Side-chain swaps in a minibinder against a Colwellia porin

Our target is a porin from Colwellia, with this sequence: MKLSKLSALAVILLSNTVLAESYQSFTSLSYAHESYFADAPEYGFYNKGDSDNFSLSSKYYFDERLALGPLNEFAYINTSSNVFASAVNRNRDGSSLMHGQDTNFDSSATTYGIGGQWIVNSFIIGASYDYNESKGKWNDYSFDNDDSDVSLLIGYLFSDNFLISAGCEENFDNICGYTMSYNWQLEGTDYIGFSYNASDNFDINELSSQYFFSVGEQSYLMIGGEYLHDNRDYFFADNYWSVNGSYYYDTRTSITAYFSEDDAYGVSANYFINQNYSVQTGYNSVVNEKNRNEYEGYYFNVTAQF

We start from this 66-residue minibinder: MTEEQMEEIFALIDRLEDYAPRGDRDAFRALALRLFELMEDGGLSDSEIRSYLASLTKRYRIRSNR

Here is the predicted structure of the unmutated complex.
């Protein structure tokens, strides 16, 4: 091969290895199975069940989303208008003992969602609609129910690194909240992102952060955590935290784990068969079951992105 | 507990069990509080209700970490 032909081949190969991928369309098909058991035998209570969940979702961005290295990692703050739709079907069955009454339950529910987010001159307006229908049995009692919910959001992008928004949901007595997100952009693709979420009366507060950084030419780490504080209600644990970590062996292959203060953990792996199709599988359980709250679940996800 | 109360409780349970972690955590918590109130009106003890809601909340949080 003459030197000029070899040089052109080298440029083509180098250009391919330097090009970042971008996507506008994301469609996922998922299956999840879970089983659980919780009891308070001193009060004659238990609840036990199994569920199968099937979901199909799609999201389209009107501007290109640039992958940061891993084909599934993008800028911390989204600046592109988008639309989305989903359908989820859940089938549950199990048994419960409450107030001395043994019950068997069996139900099926389907939820459809559609929505969008429109960003013009740094102003954000979003809306979504969910429709749920469910039916099933608890012993001899049958039910067939449907419900709908509308969500609205407004926000402002002070920059690509700073966003404040407020949103409300109609069906829940107009429950409203605020979000603030800040991205600290470091060298290259490295960043530290922060998000704060609060209820409109500030009784529920959540702070989260994630640090994404290169550890090699095509290898990355992400370390994150969240903390939730609830001032209102002793019925829920007032404080919750979790931590997570992801290792990206390359742009196509990663492993993720999390652990939370309520002894839950999960491990998952993600792999891109090519630049457009990926598979993910994961497992969730509880480390230390004191006969009060047991859980086991696994899931599979296939994503097409273009 | 009346038949109407049972139907409302079971429908809300299925809504919460089906709740996707796509939205506001405040909404999930508001529905869980409403379930608490319905169960209390139906004669369940505070301890039974808290045990059920703790399990439900843990499952919701696990699904949110997927």
């Amino acid at each position: 091969m003459k030197l000029s032909k070899l040089s052109a081949l080298a440029v083509i190969l180098l250009s391919n290895t330097v090009l970042a991928e971008s996507y506008q369309s994301f469609t996922s098909l998922s299956y999840a199975h879970e089983s659980y058991f919780a009891d308070a035998p001193e009060y004659g209570f238990y609840n036990k069940g199994d569920s199968d969940n099937f979901s199909l979702s799609s999201k389209y961005y009107f501007d290109e989303r640039l992958a940061l290295g891993p084909l599934n990692e993008f800028a911390y703050i989204n600046t592109s208008s988008n639309v989305f739709a989903s359908a989820v079907n859940r089938n549950r069955d199990g048994s419960s003992l409450m107030h001395g009454q043994d019950t068997n339950f069996d139900s099926s529910a389907t939820t459809y969602g559609i929505g969008g987010q429109w960003i013009v001159n740094s102003f954000i307006i979003g809306a979504s609609y969910d429709y749920n229908e469910s039916k099933g049995k608890w012993n001899d009692y049958s039910f067939d129910n449907d419900d709908s919910d509308v969500s609205l959001l407004i926000g402002y992008l002070f920059s690509d690194n700073f966003l404040i928004s407020a949103g409300c949901e109609e069906n829940f007595d107009n429950i409203c909240g605020y979000t603030m997100s800040y991205n600290w952009q470091l060298e290259g693709t490295d960043y530290i992102g922060f998000s704060y979420n609060a209820s409109d009366n500030f009784d529920i507060n959540e702070l989260s952060s994630q640090y994404f950084f290169s550890v090699g030419e095509q290898s990355y780490l992400m370390i994150g955590g969240e903390y939730l504080h609830d001032n209102r209600d002793y019925f829920f644990a007032d404080n919750y935290w979790s931590v997570n970590g992801s290792y990206y062996y390359d742009t196509r292959t990663s492993i993720t784990a999390y652990f939370s203060e309520d002894d839950a953990y999960g491990v998952s792996a993600n792999y891109f068969i090519n630049q457009n199709y990926s598979v993910q599988t994961g497992y969730n359980s509880v480390v230390n079951e004191k006969n009060r709250n047991e859980y086991e679940g696994y899931y599979f996800n296939v994503t097409a992105q273009f | 507990m009346t038949e109407e109360q049972m139907e409302e409780i079971f429908a809300l349970i299925d809504r919460l069990e089906d709740y996707a972690p796509r939205g506001d955590r405040d909404a999930f918590r508001a529905l869980a509080l409403r379930l608490f109130e319905l169960m209390e009106d139906g004669g369940l003890s505070d301890s039974e209700i808290r045990s059920y809601l703790a399990s439900l909340t843990k499952r919701y949080r696990i699904r949110s970490n997927r």

Every structure and every effect on binding here is a computed prediction, and none is measured.

We begin with R15W/R29F/F36D/K58N. This variant should bind far less tightly than its parent, the starting design. In the parent, R15 forms a salt bridge with target D147, R29 and F36 rest against a hydrophobic patch of target I204, F235 and F236, and K58 hydrogen-bonds to the backbone of target D262. The variant cannot be placed reliably on the porin, and with all three helices changed at once, we cannot single out one swap.

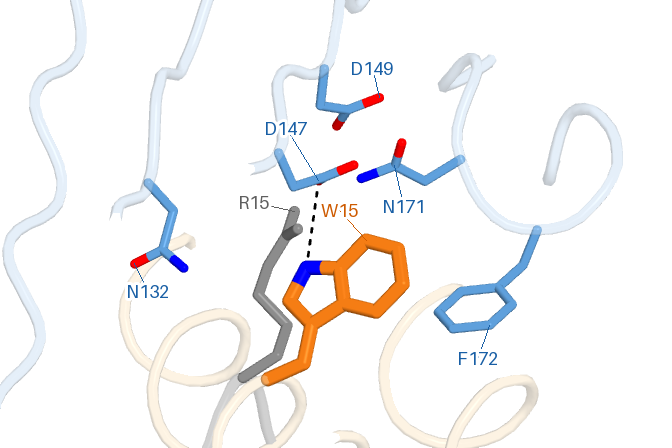
R15W beside target N132, D147, D149 and F172, with the old side chain gray, the new one orange and the target residues blue. These views use one predicted model apiece and draw its polar contacts as dashes; the discussion ignores those that don't recur across predictions.

Carrying E48Q, the binder is predicted to form a much weaker interaction than the parent. E48, on helix 3, hydrogen-bonds to the backbone of target H99. Glutamine keeps the shape but drops the charge, and no dependable binding position emerges. Perhaps this backbone site needs the stronger acceptor that a carboxylate offers.

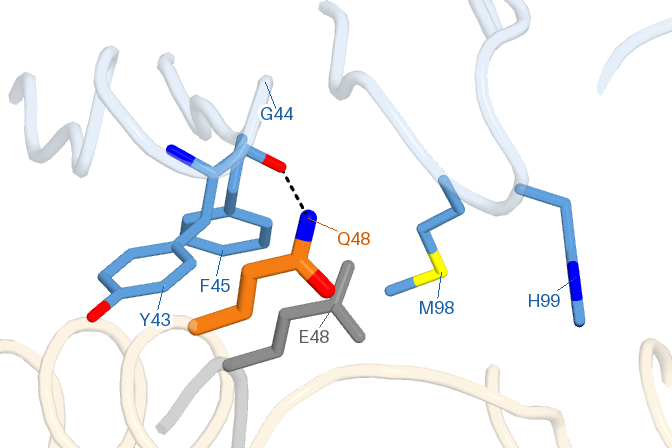
E48Q beside target F45, M98 and H99.

We build D46Y from the same parent, and it is modelled as by far the weaker binder. D46, also on helix 3, has no consistent partner on the target, and the variant's placement is uncertain, so the contacts do not explain this result.

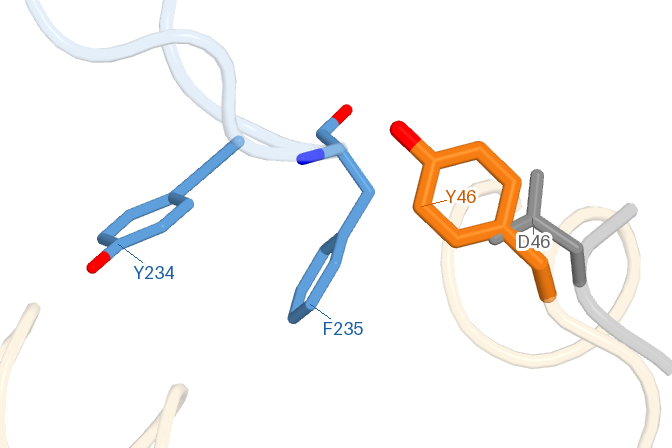
D46Y beside target Y234 and F235.

With R61M, predicted engagement of the target wanes sharply. R61, late in helix 3, lies against target Y240, while the methionine variant finds no convincing fit. A long, flexible side chain is apparently not enough here, and a polar or flat end group may matter.

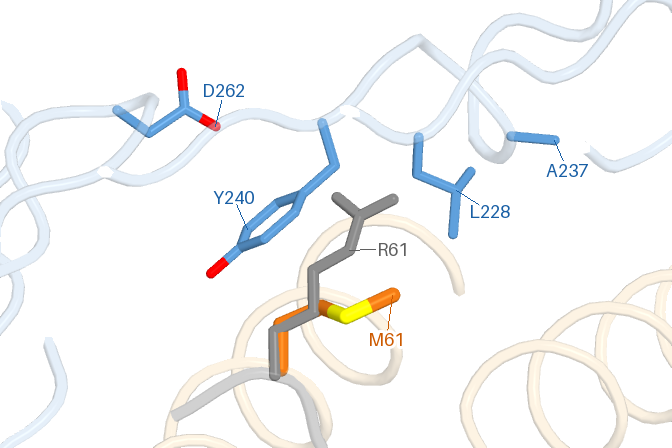
R61M beside target L228, Y240 and D262.

The R59E variant should bind much less tightly than the parent. R59, on helix 3, lies against target Y36 and Y295. We have no trustworthy arrangement for the variant, but aromatic rings often suit arginine, and a glutamate could also be repelled by the nearby target E34.

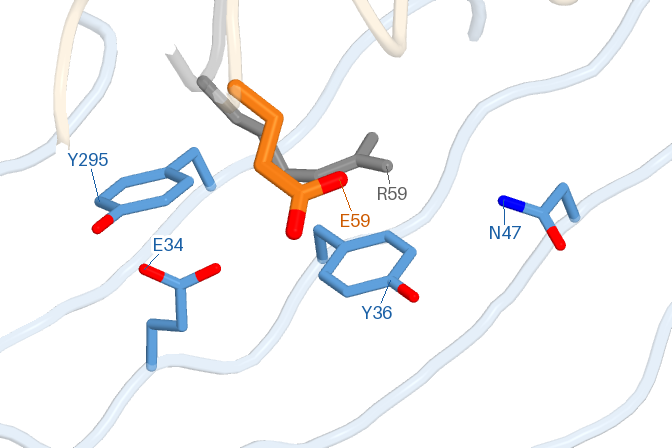
R59E beside target E34, Y36 and Y295, with the variant laid onto the earlier design's pose.

Carrying R22I, the binder forms an interaction expected to roughly match the parent's. On helix 1, R22 hydrogen-bonds to target S128 and pairs with target D130, whereas isoleucine makes no lasting contact. Those polar links therefore look dispensable in this setting. With nothing gained, we keep the parent.

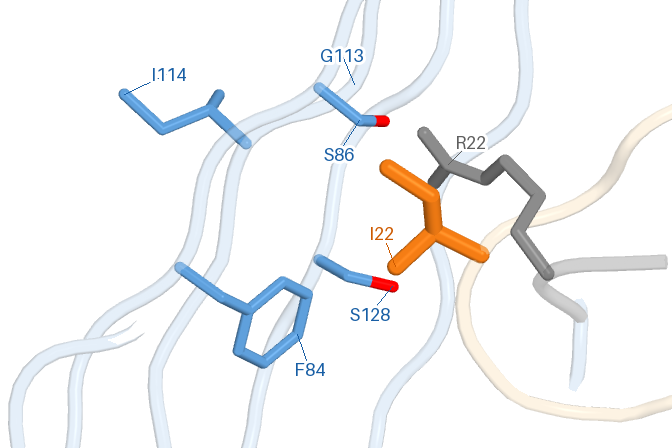
R22I beside target F84, S86 and S128, with the old binder laid onto the new pose.

Next we build I62A, and it is computed to be the weaker binder. I62, near the end of helix 3, fits against target A264, N284 and Y295. Alanine still meets N284 and Y295 but no longer reaches A264, which suggests that this site rewards a side chain large enough to fill it.

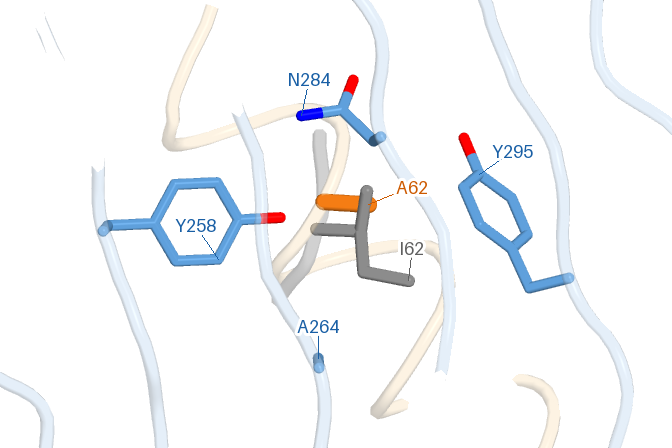
I62A beside target A264, N284 and Y295.

With R63S, one position along, modelled engagement declines. R63 forms a salt bridge with target E34, which serine only grazes. The swap also removes a positive charge from beside target R90, and binder E17 gains a salt bridge to that arginine, but these changes seem not to repay the loss.

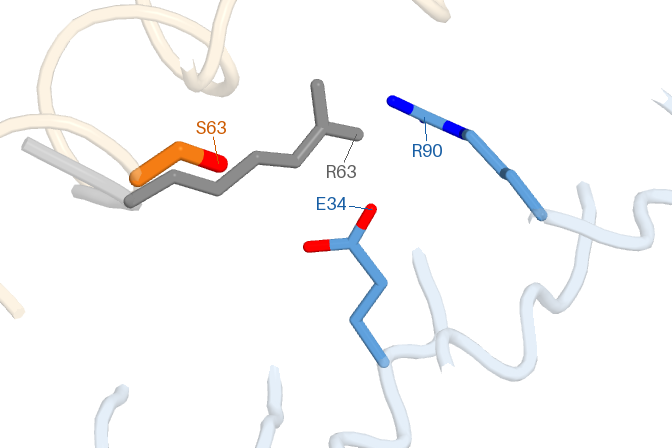
R63S beside target E34 and R90.

The R15F variant should hold the target far less tightly than the parent. On helix 1, R15 lies against target N132 and pairs with target D147, and with phenylalanine the binder has no well-defined position. An aromatic ring probably suits this polar, acidic patch poorly. That also fits the earlier variant containing R15W, though other swaps came with it.

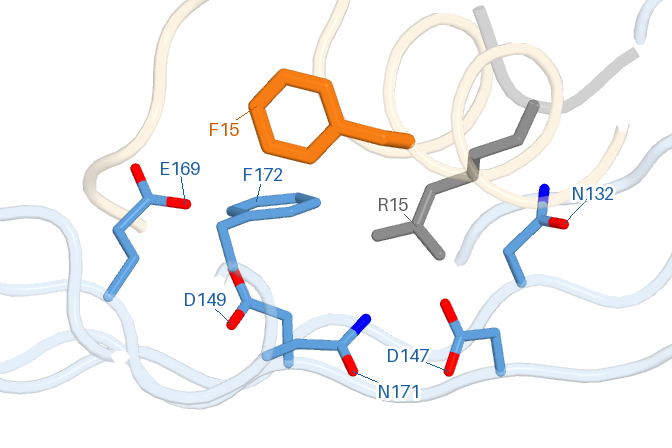
R15F beside target N132, D147 and D149, with the variant laid onto the earlier design's pose.

Carrying D24Y/S47I/L53W/I62Q, the binder is predicted to interact about as strongly as the parent. In a binder loop, D24 only brushes target E169, whereas Y24 lies against target F84, G126, A127 and L153. On helix 3, I47 stays against target Y43 without serine's hydrogen bond, and W53 makes fuller contact with target F236. Binder Q62 trades packing against target A264 and N284 for hydrogen bonds to target Y258 and the S285 backbone. Elsewhere, binder R22 loses its salt bridge to target D130. Gains and losses may cancel, and we carry none of these swaps forward.

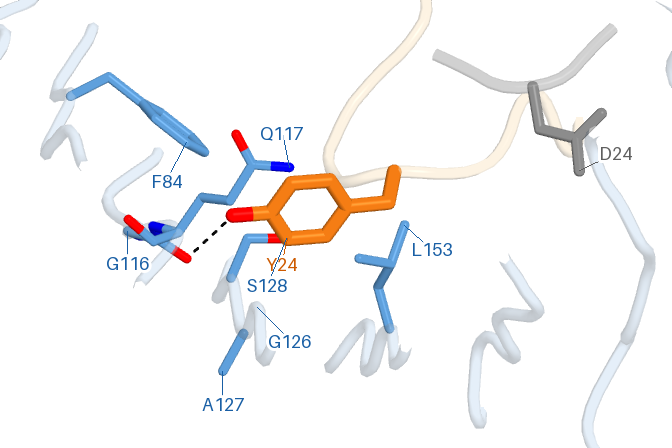
D24Y beside target F84, G116, A127 and L153, with the old binder laid onto the new pose.

We build M39F from the parent, and it is expected to be a much weaker binder. M39, on helix 2, only skims target M98, and the variant settles into no clear arrangement. A rigid ring might crowd this spot, but so slight a contact does not explain so large a drop.

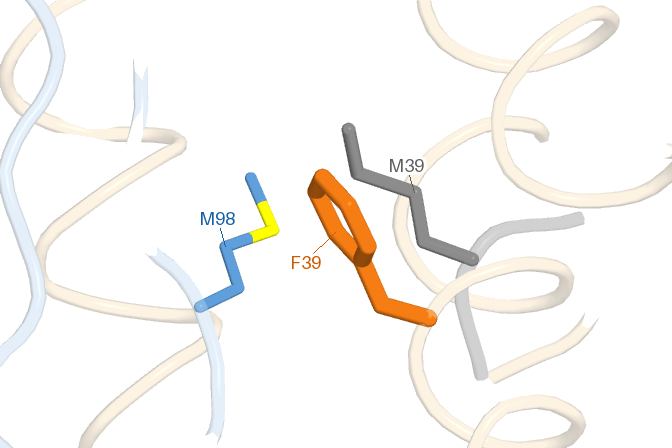
M39F beside target M98.

With R59H, computed engagement falls steeply. We give up the arginine lying against target Y36 and Y295, and the complex becomes uncertain. Histidine is shorter and mostly neutral, so together with R59E this suggests a need for arginine's reach, its positive charge, or both.

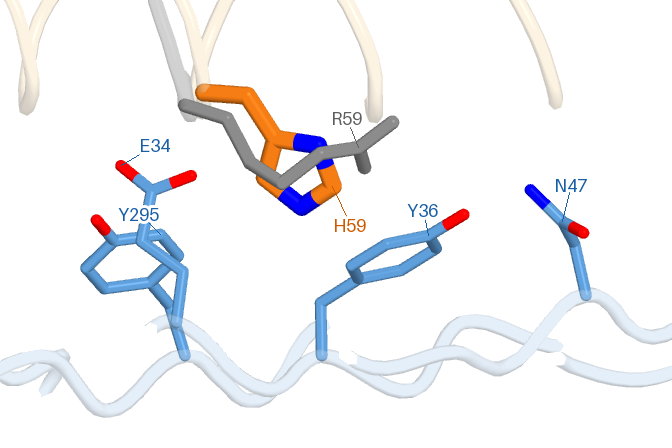
R59H beside target E34, Y36 and Y295.

The D26V variant should bind more tightly than the parent. Early in helix 2, D26 rests against target S199. Valine keeps that contact and adds target A198 and I204, while binder L31 now meets target I175. A small hydrophobic side chain plausibly suits this largely nonpolar surface better than a charge does. The gain comes even though binder R15 loses its salt bridge to target D147. This variant becomes the parent.

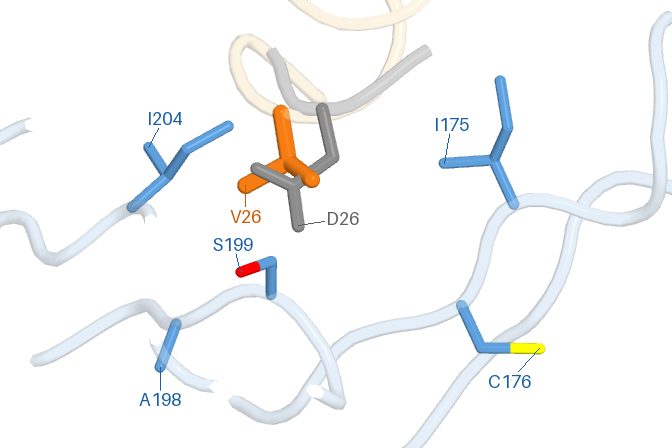
D26V beside target A198, S199 and I204.

Carrying R61H as well, the binder forms an interaction predicted to be stronger than the new parent's. Here R61 lies against target Y240 and forms a salt bridge with target D262, and histidine keeps only the tyrosine contact. Farther away, binder M6 gains contact with target W138. Arginine and histidine both have a flat, polar group that methionine lacks, which may be what Y240 favors, though the local contacts do not explain histidine's advantage. We keep R61H.

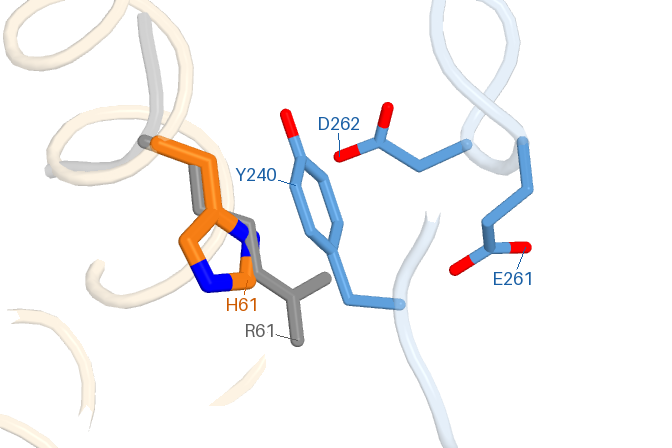
R61H beside target Y240, E261 and D262.

From that parent we build P21D/R25F/S47E/S55Q, and it is modelled as the stronger binder. On helix 1, P21 has no regular partner, while D21 forms a salt bridge with target R90. On helix 2, F25 gives up arginine's salt bridges to target E206 and E226 and only brushes target L228. On helix 3, E47 lies against target Y43 as serine does. Binder Q55 reaches farther than serine, meeting target A38 and hydrogen-bonding to the side chain and backbone of target N47. The new polar links could explain the gain, but no swap is tested alone, and all four pass into the parent together.

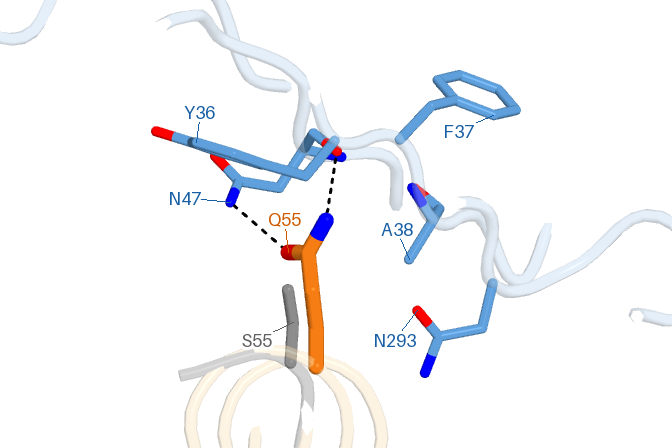
S55Q beside target Y36, A38, N47 and N293.

With L33Y, predicted engagement stays essentially unchanged. L33, on helix 2, sits against target Y234 and F236. Tyrosine keeps only Y234, and binder R50 loses its hydrogen bond to the backbone of target F235. This aromatic loop seems to tolerate the larger ring without rewarding it, so we keep leucine.

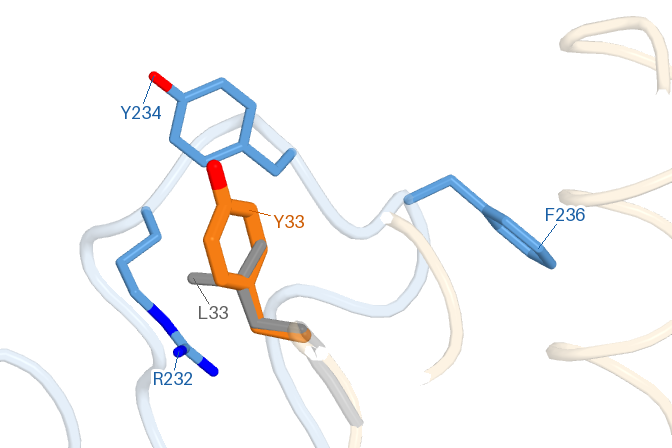
L33Y beside target R232, Y234 and F236.

The best design overall carries P21D/R25F/D26V/S47E/S55Q/R61H. It is predicted to bind far better than the starting design, and its interface is modelled with confidence.

Here is its sequence: MTEEQMEEIFALIDRLEDYADRGDFVAFRALALRLFELMEDGGLSDEEIRSYLAQLTKRYHIRSNR

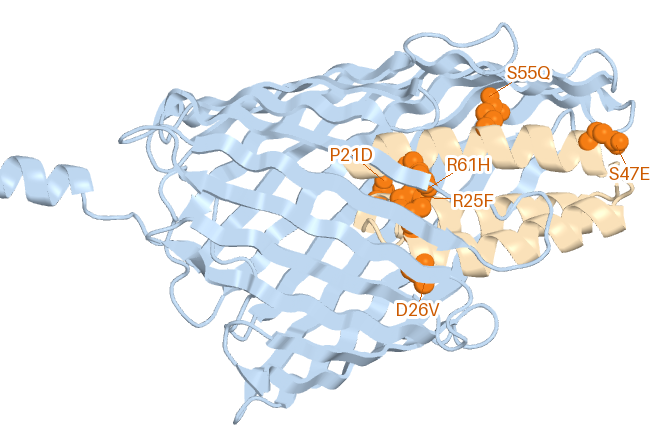
The whole final complex, with the target pale blue, the binder pale orange and the side chains that differ from the start as orange spheres.

So what does this porin want from a binder? The predictions favor keeping several charged side chains. In the final design, R15 faces target D130, D147 and D149, and E48 holds the backbone of target H99. Binder R59 and R63 both pair with target E34, with R59 also lying against target Y36 and Y295.

They also favor a small hydrophobic residue at binder position 26, against target A198 and I204, a histidine at 61, against target Y240, and something larger than alanine at 62. An acid at 21, facing target R90, and a glutamine at 55, reaching target N47, are supported only as part of a set with binder F25 and E47. Binder positions 22 and 33 appear more forgiving, at least of the swaps tried.

As for what to avoid in the binder, the predictions argue against an aromatic ring at 15, a neutral amide at 48, glutamate or histidine at 59, methionine at 61, and very short side chains at 62 or 63. They also disfavor phenylalanine at 39 and tyrosine at 46, so a position with little target contact is not necessarily free to take a bulky ring.